# Tuning a nanobody against a minor tail protein

The surface this nanobody covers on its target, a minor tail protein, centers on a strand near the N-terminus, where hydrophobic side chains lie among charged ones. Lysines from a strand near the C-terminus flank the site.

Target sequence: MTILAKFEKQPADVQDYNIDYNEWLAGLEDTAPGPATPTNMRVVAEAGITVDRYTLVQGVATVWLSGGTDGQSYKVTVTVTTVGGRTKQAEIKVKVKEY

Starting nanobody: QVQLVESGGGLVQAGGSLRLSCAASGRTDSIGYMGWFRQAPGKEREFVAVVDWDDGDTDYAHSVKGRFTISRDNAKNTVYLQMNSLKPEDTAVYYCAVILIASSSLNYYYWGQGTQVTVSS

Co-folded model of the target and the binder:
């Protein structure tokens, strides 16, 4: 089952957003992945928002986002793979609004 | 904090219908999604349906598509689950869930206490 999250940002914000996979990981007999690699973490964003960098530490995925247009929402999909090869997807909607 | 009050559970014969309701109170100005999960005896809690609070977009578990309809009343901070063509396999405790819009770096699910749905043959 996909993890859901929704965040707000202003167009000029450059900020980290965290997704916690530990509830899922605690239900498995498996080893949490180490630092982010192309094999254990994948981040895919809709056009118009920028993924500046990402990390994976102790079951928490951190994605840094910049950009986006006032009044638009963007989907960012974050997939984590355990050492045992199990995957979990999170779908994040990022609402961009100028205040 | 957000509080969730569920209602509408009960006993119904196979092929029947029930409508579940869940009203949110407290921090309702930041609702991002509301939805339903269920847990049958001896099984893990599973996703049933969700609605995006902003645009009304919905998603359903494959096992309930075409039979269940989620809907929202934003003015009352209430989500509904219309359950039609009920099967014994739908027997479970149904939990309301809410996900708030975060401006911090963490998201949290808030859960109701659950309402029992029992479908007899």
């Amino acid at each position: 089952m996909t993890i859901l999250a929704k965040f707000e940002k202003q167009p000029a914000d450059v900020q980290d957003y965290n997704i916690d996979y530990n509830e899922w990981l605690a239900g498995l007999e498996d080893t949490a992945p180490g630092p982010a690699t192309p094999t254990n973490m994948r981040v895919v964003a809709e056009a118009g928002i920028t993924v500046d960098r990402y990390t994976l530490v102790q079951g928490v995925a951190t994605v840094w986002l910049s950009g986006g247009t006032d009044g638009q929402s963007y989907k960012v999909t974050v997939t984590v793979t355990t050492v045992g090869g199990r995957t979990k997807q999170a779908e994040i909607k990022v609402k961009v609004k100028e205040y | 904090q957000v509080q969730l009050v569920e209602s509408g559970g009960g006993l119904v014969q196979a092929g029947g219908s029930l409508r579940l309701s869940c009203a949110a109170s407290g921090r309702t100005d930041s609702i991002g999604y509301m939805g339903w999960f269920r847990q049958a005896p001896g099984k893990e809690r599973e996703f049933v349906a969700v609605v995006d609070w902003d645009d009304g977009d919905t998603d359903y578990a494959h096992s309930v598509k075409g039979r269940f309809t989620i809907s929202r009343d934003n003015a009352k901070n209430t989500v509904y689950l219309q359950m039609n063509s009920l099967k014994p396999e739908d027997t479970a405790v149904y939990y309301c869930a809410v996900i708030l819009i975060a401006s911090s770096s963490l998201n949290y699910y808030y859960w109701g206490q659950g309402t029992q749905v029992t479908v007899s043959s």

Residues are numbered sequentially along each chain, without an antibody numbering scheme. All structures and all gains, losses and ties described here are computed estimates, with nothing measured.

At the start, the binder's CDR2 aspartates D52, D54 and D55 form salt bridges with the target's lysine cluster, K6, K93 and K95. Binder Y33, V50 and I99 gather around target L4, framework residues F37 and F47 cover target M1, and CDR3 runs along target K6 to E8. Each trial makes one or more replacements in the baseline, the best design so far, and is compared with it.

## Trial 1: D52Y

D52Y is predicted to diminish binding sharply. In the baseline, this CDR2 aspartate forms salt bridges with target K6 and K93, whereas the variant has no reliable docked structure. Tyrosine removes the charge and adds bulk, and either could be responsible.

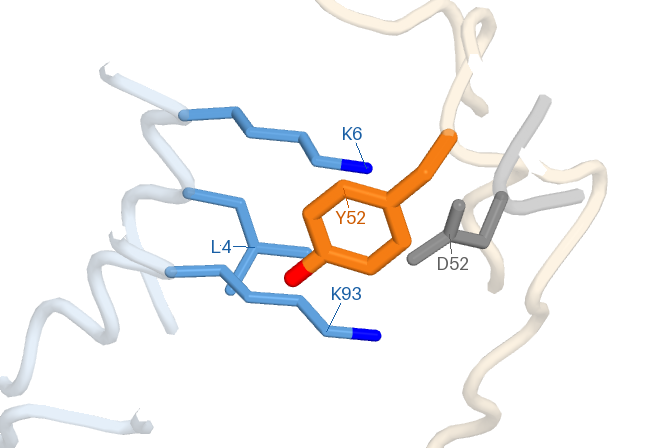
D52Y is shown near target L4, K6 and K93, with the old side chain gray, the new one orange and target residues blue. Each close-up shows one of several predicted models, with close polar atoms joined by dashes; some don't hold up in repeat predictions, and the text doesn't count them.

## Trial 2: G32A/L100F/A102G

G32A/L100F/A102G outperforms the baseline in silico. In CDR1, A32 keeps the backbone hydrogen bond to target K6 and adds packing against it, plausibly through its new methyl group. F100, like the leucine before it, only grazes K6.

In CDR3, G102 keeps its backbone pairing with target K6 but gives up the pairing with E8 and the packing on F7. Binder S103 also loses its hydrogen bond to target Q15. The contacts alone therefore do not explain the gain, which belongs to the group. All three replacements are carried forward.

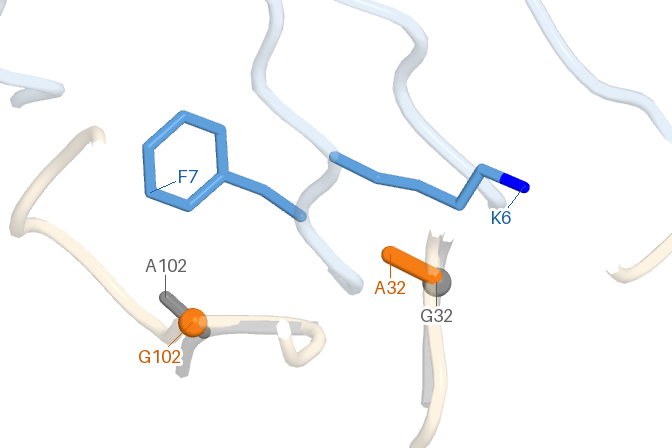
A102G and G32A are shown with target K6 and F7.

## Trial 3: Y33D/G102L

Y33D/G102L underperforms badly in silico. The baseline's Y33 lies across target L4, A5 and K6, while G102 pairs with the K6 backbone. The variant cannot be placed with confidence. A short, charged aspartate seems a poor substitute for a ring over nonpolar atoms, though the leucine may contribute.

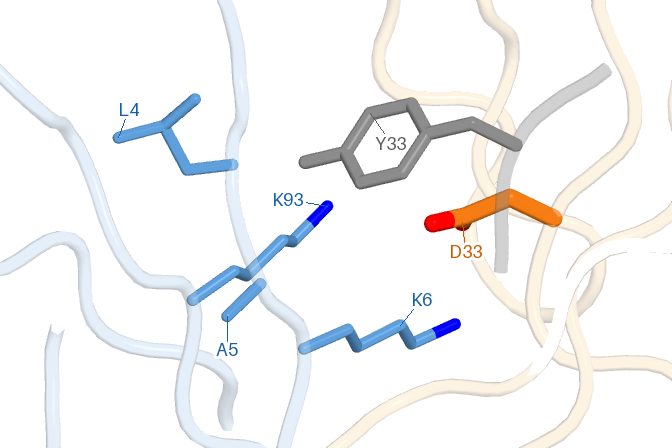
Y33D is shown with target L4, A5, K6 and K93.

## Trial 4: G102L/S103D/S105D

Together, these CDR3 replacements are predicted to diminish binding. L102 restores the backbone pairing with target E8 and the packing on F7, but binder I101 loses its contact with E8. Both aspartates, like the serines they replace, merely brush the target. Added negative charge near target E8 may offset the recovered contacts.

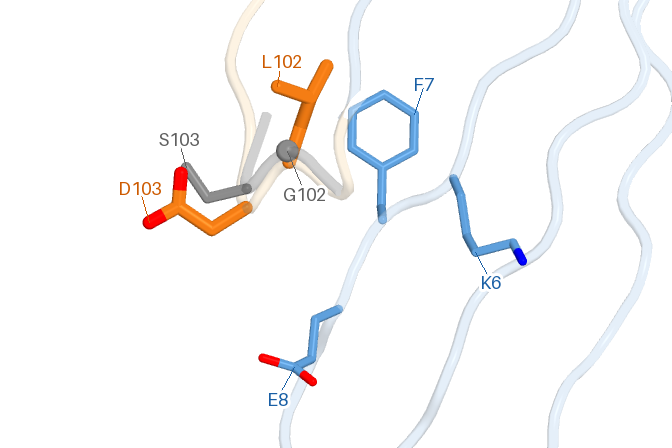
G102L and S103D are shown with target K6, F7 and E8.

## Trial 5: A32Y

With A32Y, the design falls far below the baseline in silico. A32 hydrogen-bonds through its backbone to target K6 and rests against it, but the tyrosine variant yields no dependable binding mode. There may be room here for a methyl group and little more.

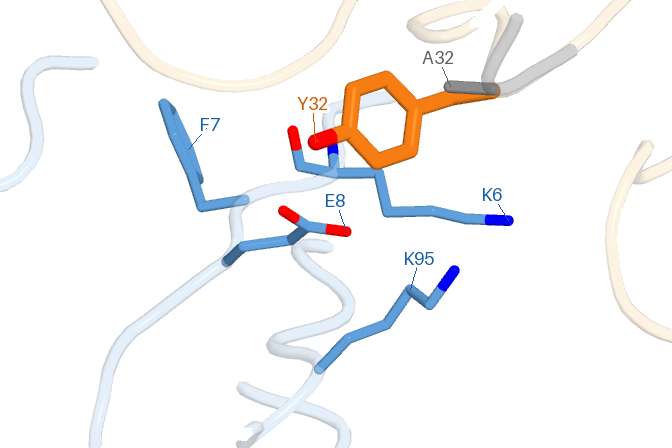
A32Y is overlaid on the baseline's pose, beside target K6, F7, E8 and K95.

## Trial 6: D52E

D52E is predicted to diminish binding greatly. Glutamate keeps the salt bridges to target K6 and K93 and even adds packing on K93. However, binder A32 loses its hydrogen bond to K6, and Y33 stops packing on that lysine. The extra methylene apparently disturbs the fit between K6 and CDR1, so charge alone is not enough.

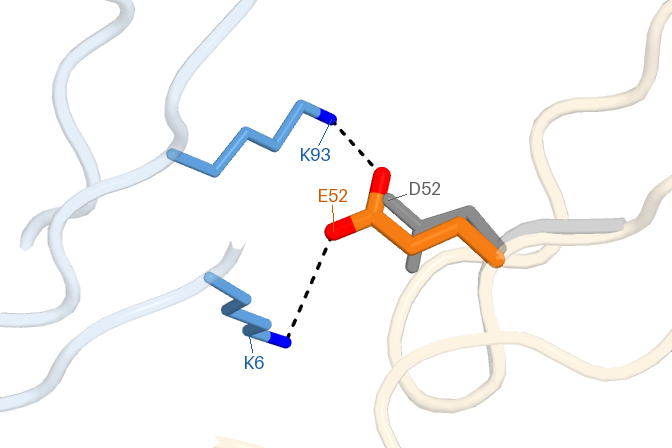
D52E is shown with target K6 and K93.

## Trial 7: Y33Q/L106V

Y33Q/L106V underperforms by a wide margin in silico. It alters both the ring covering target L4, A5 and K6 and the CDR3 leucine resting on target N18, and no trustworthy complex emerges. Glutamine lacks tyrosine's broad, flat face, a plausible cause that cannot be separated from L106V.

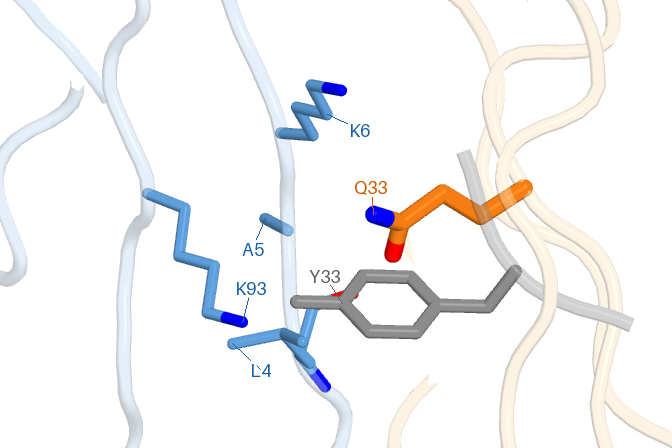
Y33Q is shown with target L4, A5, K6 and K93.

## Trial 8: Y33V/Y109W

A large predicted loss of binding follows Y33V/Y109W. The variant's placement is uncertain. Binder Y109 has no persistent target contact in the baseline, so suspicion falls mainly on Y33V. Valine is hydrophobic but probably too small to span target L4 to K6.

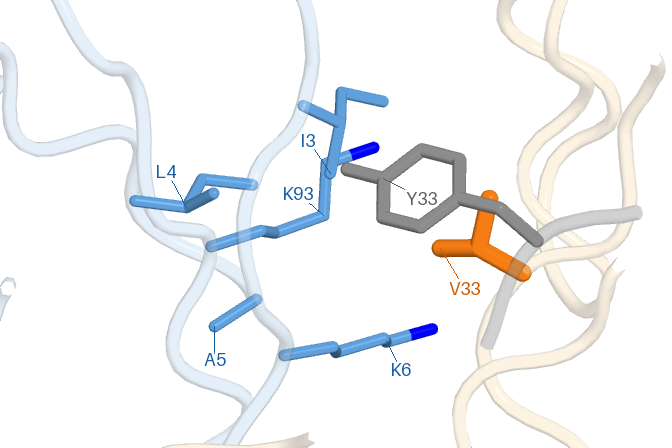
Y33V is shown with target I3, L4, A5, K6 and K93.

## Trial 9: A32I/D52S/D55L

This combination is predicted to diminish binding severely. It enlarges the residue against target K6 and removes the carboxylates at D52, which pairs with K6 and K93, and D55, which pairs with K93. No convincing pose results. Crowding and lost charge are both plausible causes.

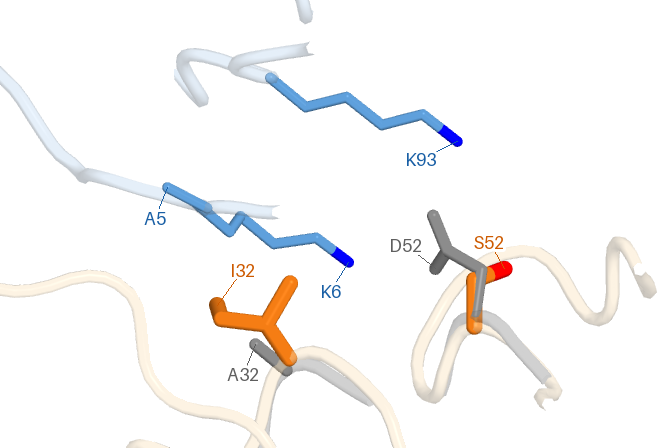
A32I and D52S are overlaid on the baseline's pose, beside target A5, K6 and K93.

## Trial 10: D52I

D52I heavily underperforms the baseline in silico. Isoleucine cannot form the aspartate's salt bridges to target K6 and K93, and the docking becomes unreliable. Taken with tyrosine, glutamate and serine, this suggests the position needs both negative charge and short reach.

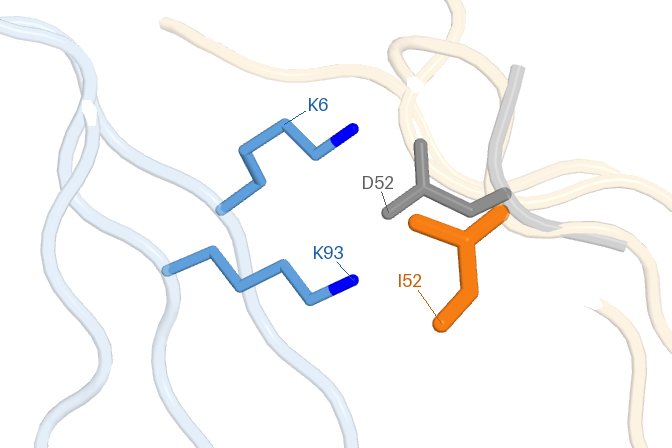
D52I is overlaid on the baseline's pose, beside target K6 and K93.

## Trial 11: N107V

N107V is predicted to diminish binding. In this baseline, the CDR3 asparagine only skims target L4, A5 and D20, while valine packs against A5. The added contact does not account for the decline, though a polar amide may suit the neighborhood of target D20 better.

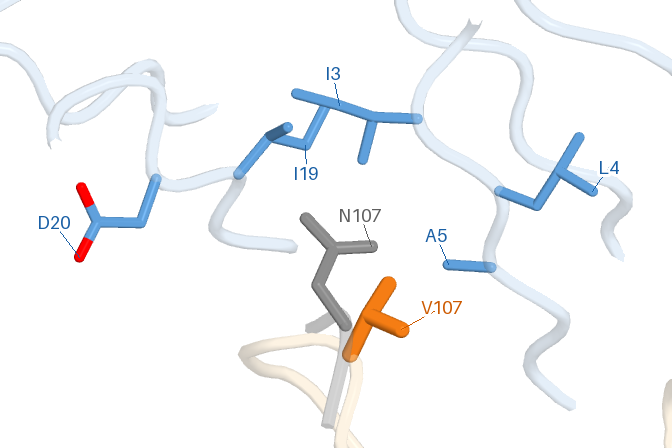
N107V is shown with target I3, L4, A5, I19 and D20.

## Trial 12: L106D

L106D performs about level with the baseline in silico. Leucine's packing on target N18 gives way to a glancing contact between aspartate and target F7, suggesting that the leucine contributes little. The baseline is unchanged.

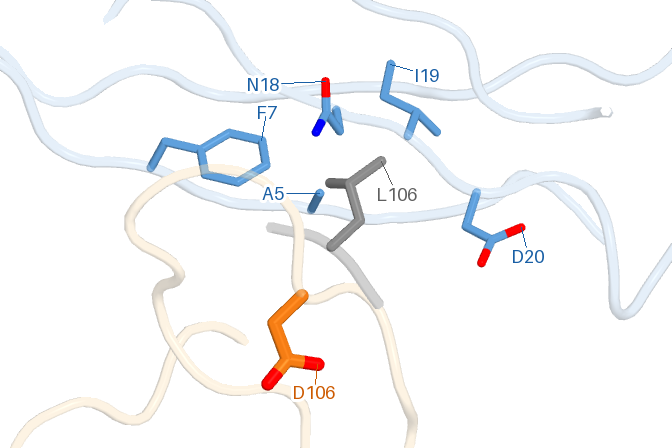
L106D is shown with target A5, F7, N18, I19 and D20.

## Trial 13: S104T/L106G

S104T/L106G is predicted to boost binding. T104 retains serine's backbone hydrogen bond to target N18 and adds a backbone-to-backbone bond with it. G106 gives up the packing on N18 and lies lightly along target L4 to F7 and N18.

Nearby, binder S103 regains its hydrogen bond to target Q15, while N107 packs against target I19 and hydrogen-bonds to the D20 backbone. Removing the leucine may let CDR3 settle closer, although neither replacement is tested alone. Both join the baseline.

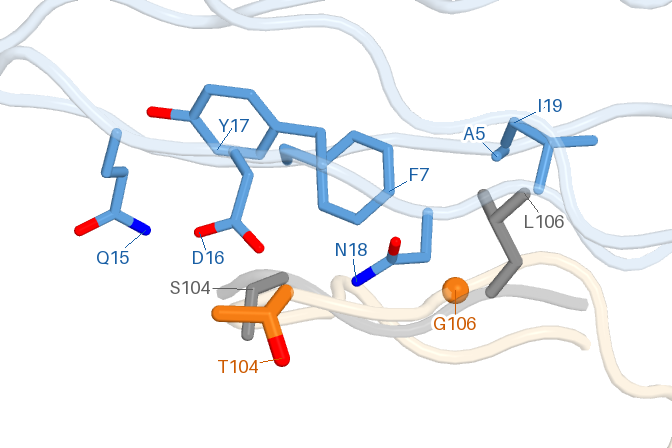
S104T and L106G are shown with target A5, F7 and Q15 through I19.

## Trial 14: I101E

I101E underperforms in silico. Isoleucine packs on target K6 and F7. Glutamate keeps the K6 contact and gains a salt bridge to target K95, but it loses F7 and sits near the like-charged E8. Binder T104 and S105 gain contacts with target Q15 and N18, respectively, while S103 loses its bond to Q15. Repulsion and lost nonpolar packing probably outweigh the gains.

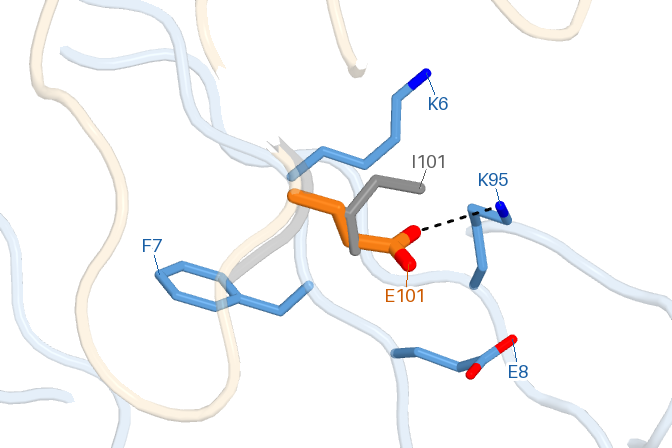
I101E is shown with target K6, F7, E8 and K95.

## Trial 15: D55N/F100H

Predicted binding is much diminished by D55N/F100H. Asparagine resembles aspartate in shape but lacks the charge for its salt bridge to target K93, and the variant has no well-defined pose. F100 makes only slight contact with target K6, which points toward D55N, although the ring could matter for the shape of CDR3.

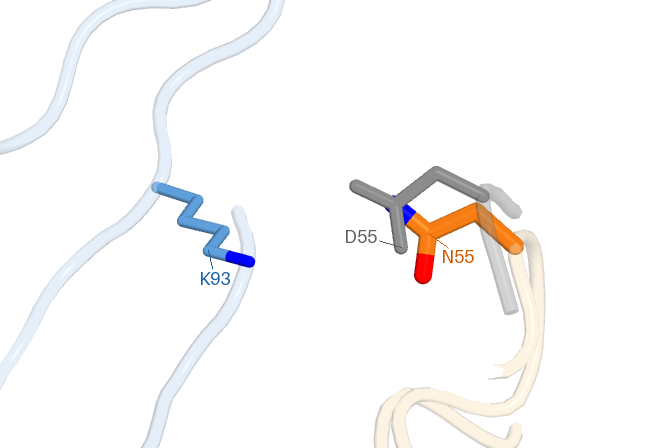
D55N is shown with target K93.

## Trial 16: V50M/I99Y

V50M/I99Y strongly underperforms in silico. Both original side chains pack against target L4, yet their larger successors hardly reach it. Binder N107 also loses its packing on target I3, I19 and D20. The added bulk seems to spoil a close fit.

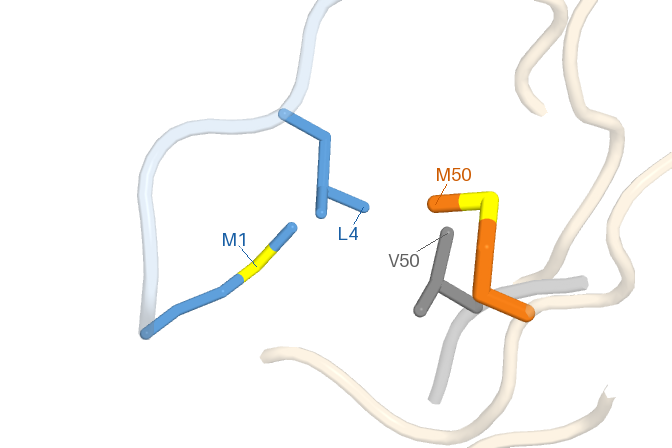
V50M is shown with target M1 and L4.

## Trial 17: Y109D

Y109D outperforms the baseline in silico. The CDR3 tyrosine only grazes target M1, and aspartate makes no lasting contact, but the binder's pose shifts. Binder T104 trades its hydrogen bonds with target N18 for packing on F7 and N18 and a backbone pairing with D20. Binder S103 loses its bond to target Q15. The benefit appears indirect, perhaps arising from the repositioning of CDR3. D109 is carried forward.

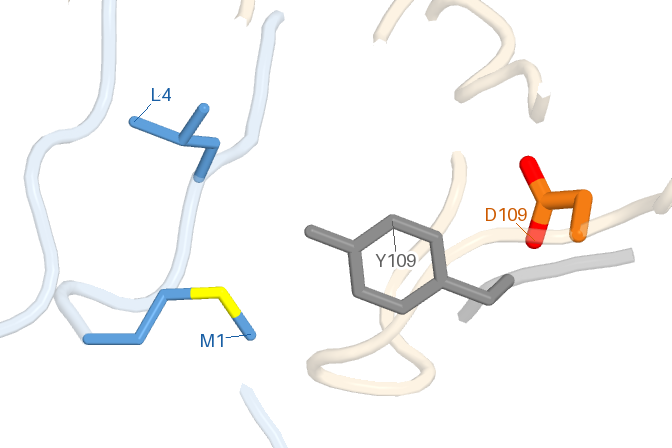
Y109D is shown with target M1 and L4.

## Trial 18: I101L/S105L

I101L/S105L is predicted to diminish binding substantially. L101 packs on target K6, F7 and E8, as isoleucine does in this baseline, and position 105 stays in marginal contact with target D20. These unchanged contacts leave the loss unexplained.

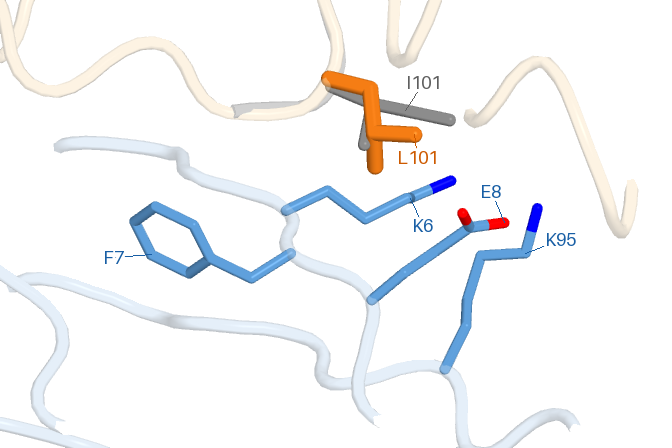
I101L is shown with target K6, F7, E8 and K95.

## Trial 19: I99F/T104V/N107I

These replacements leave the design far behind the baseline in silico. F99 extends its packing from target L4 to A5, but V104 loses threonine's contacts with target F7, N18 and D20. In the baseline, N107 now packs against and hydrogen-bonds to target E23, whereas I107 only brushes D20. Removing polar groups may unseat this stretch of CDR3, though the larger F99 could also be involved.

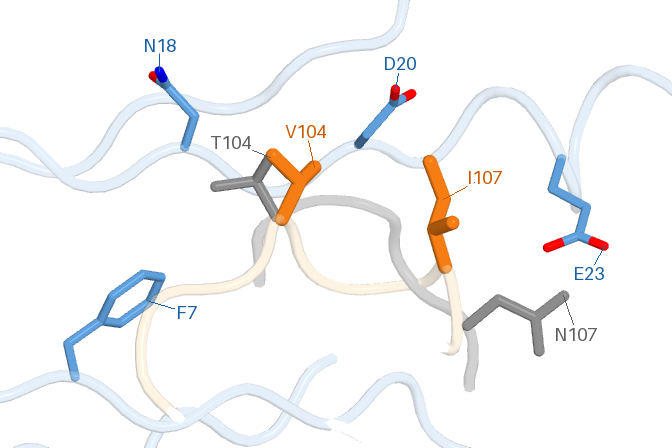
T104V and N107I are shown with target F7, N18, D20 and E23.

## The resulting design

The best design comes from trial 17 and carries G32A/L100F/A102G/S104T/L106G/Y109D. It far outperforms the starting nanobody in silico, and its interface is predicted with confidence.

Final nanobody: QVQLVESGGGLVQAGGSLRLSCAASGRTDSIAYMGWFRQAPGKEREFVAVVDWDDGDTDYAHSVKGRFTISRDNAKNTVYLQMNSLKPEDTAVYYCAVIFIGSTSGNYDYWGQGTQVTVSS

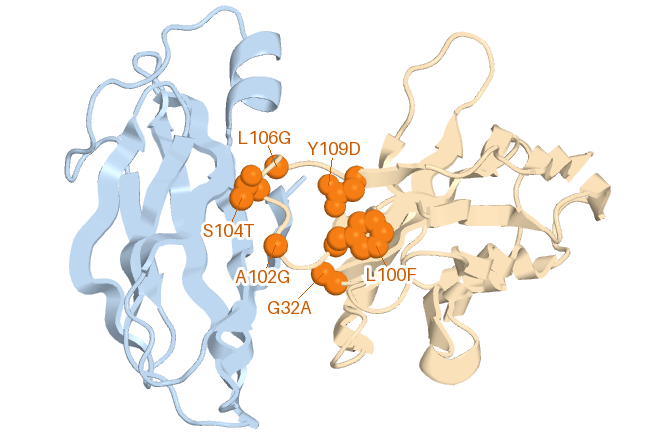
The final complex has the target in pale blue, the binder in pale orange and the side chains that differ from the start as orange spheres.

## What this target wants from a binder

The predictions favor short acidic side chains facing target K6, K93 and K95. Binder D52, D54, D55 and, in the final design, D57 supply them. D52 has the clearest support, since even glutamate fares poorly there.

Along the target's N-terminal strand, the predictions favor closely fitted nonpolar packing: a small residue at binder position 32, the Y33 ring over target L4 to K6, compact V50 and I99 against L4, and I101 across K6 to E8. Framework F37 and F47 cover target M1 but remain untested.

In CDR3, the favored design pairs the backbones of G102 and T104 with target K6 and D20, and places polar N107 against target E23. Glycine at 106 and aspartate at 109 may help by letting the loop settle.

The predictions argue against bulk at binder position 32 or around target L4, removing the Y33 ring or the CDR2 charges, placing an acid beside target E8, and making position 107 hydrophobic. Several of these lessons rest on combined replacements, so they are less certain for any single position.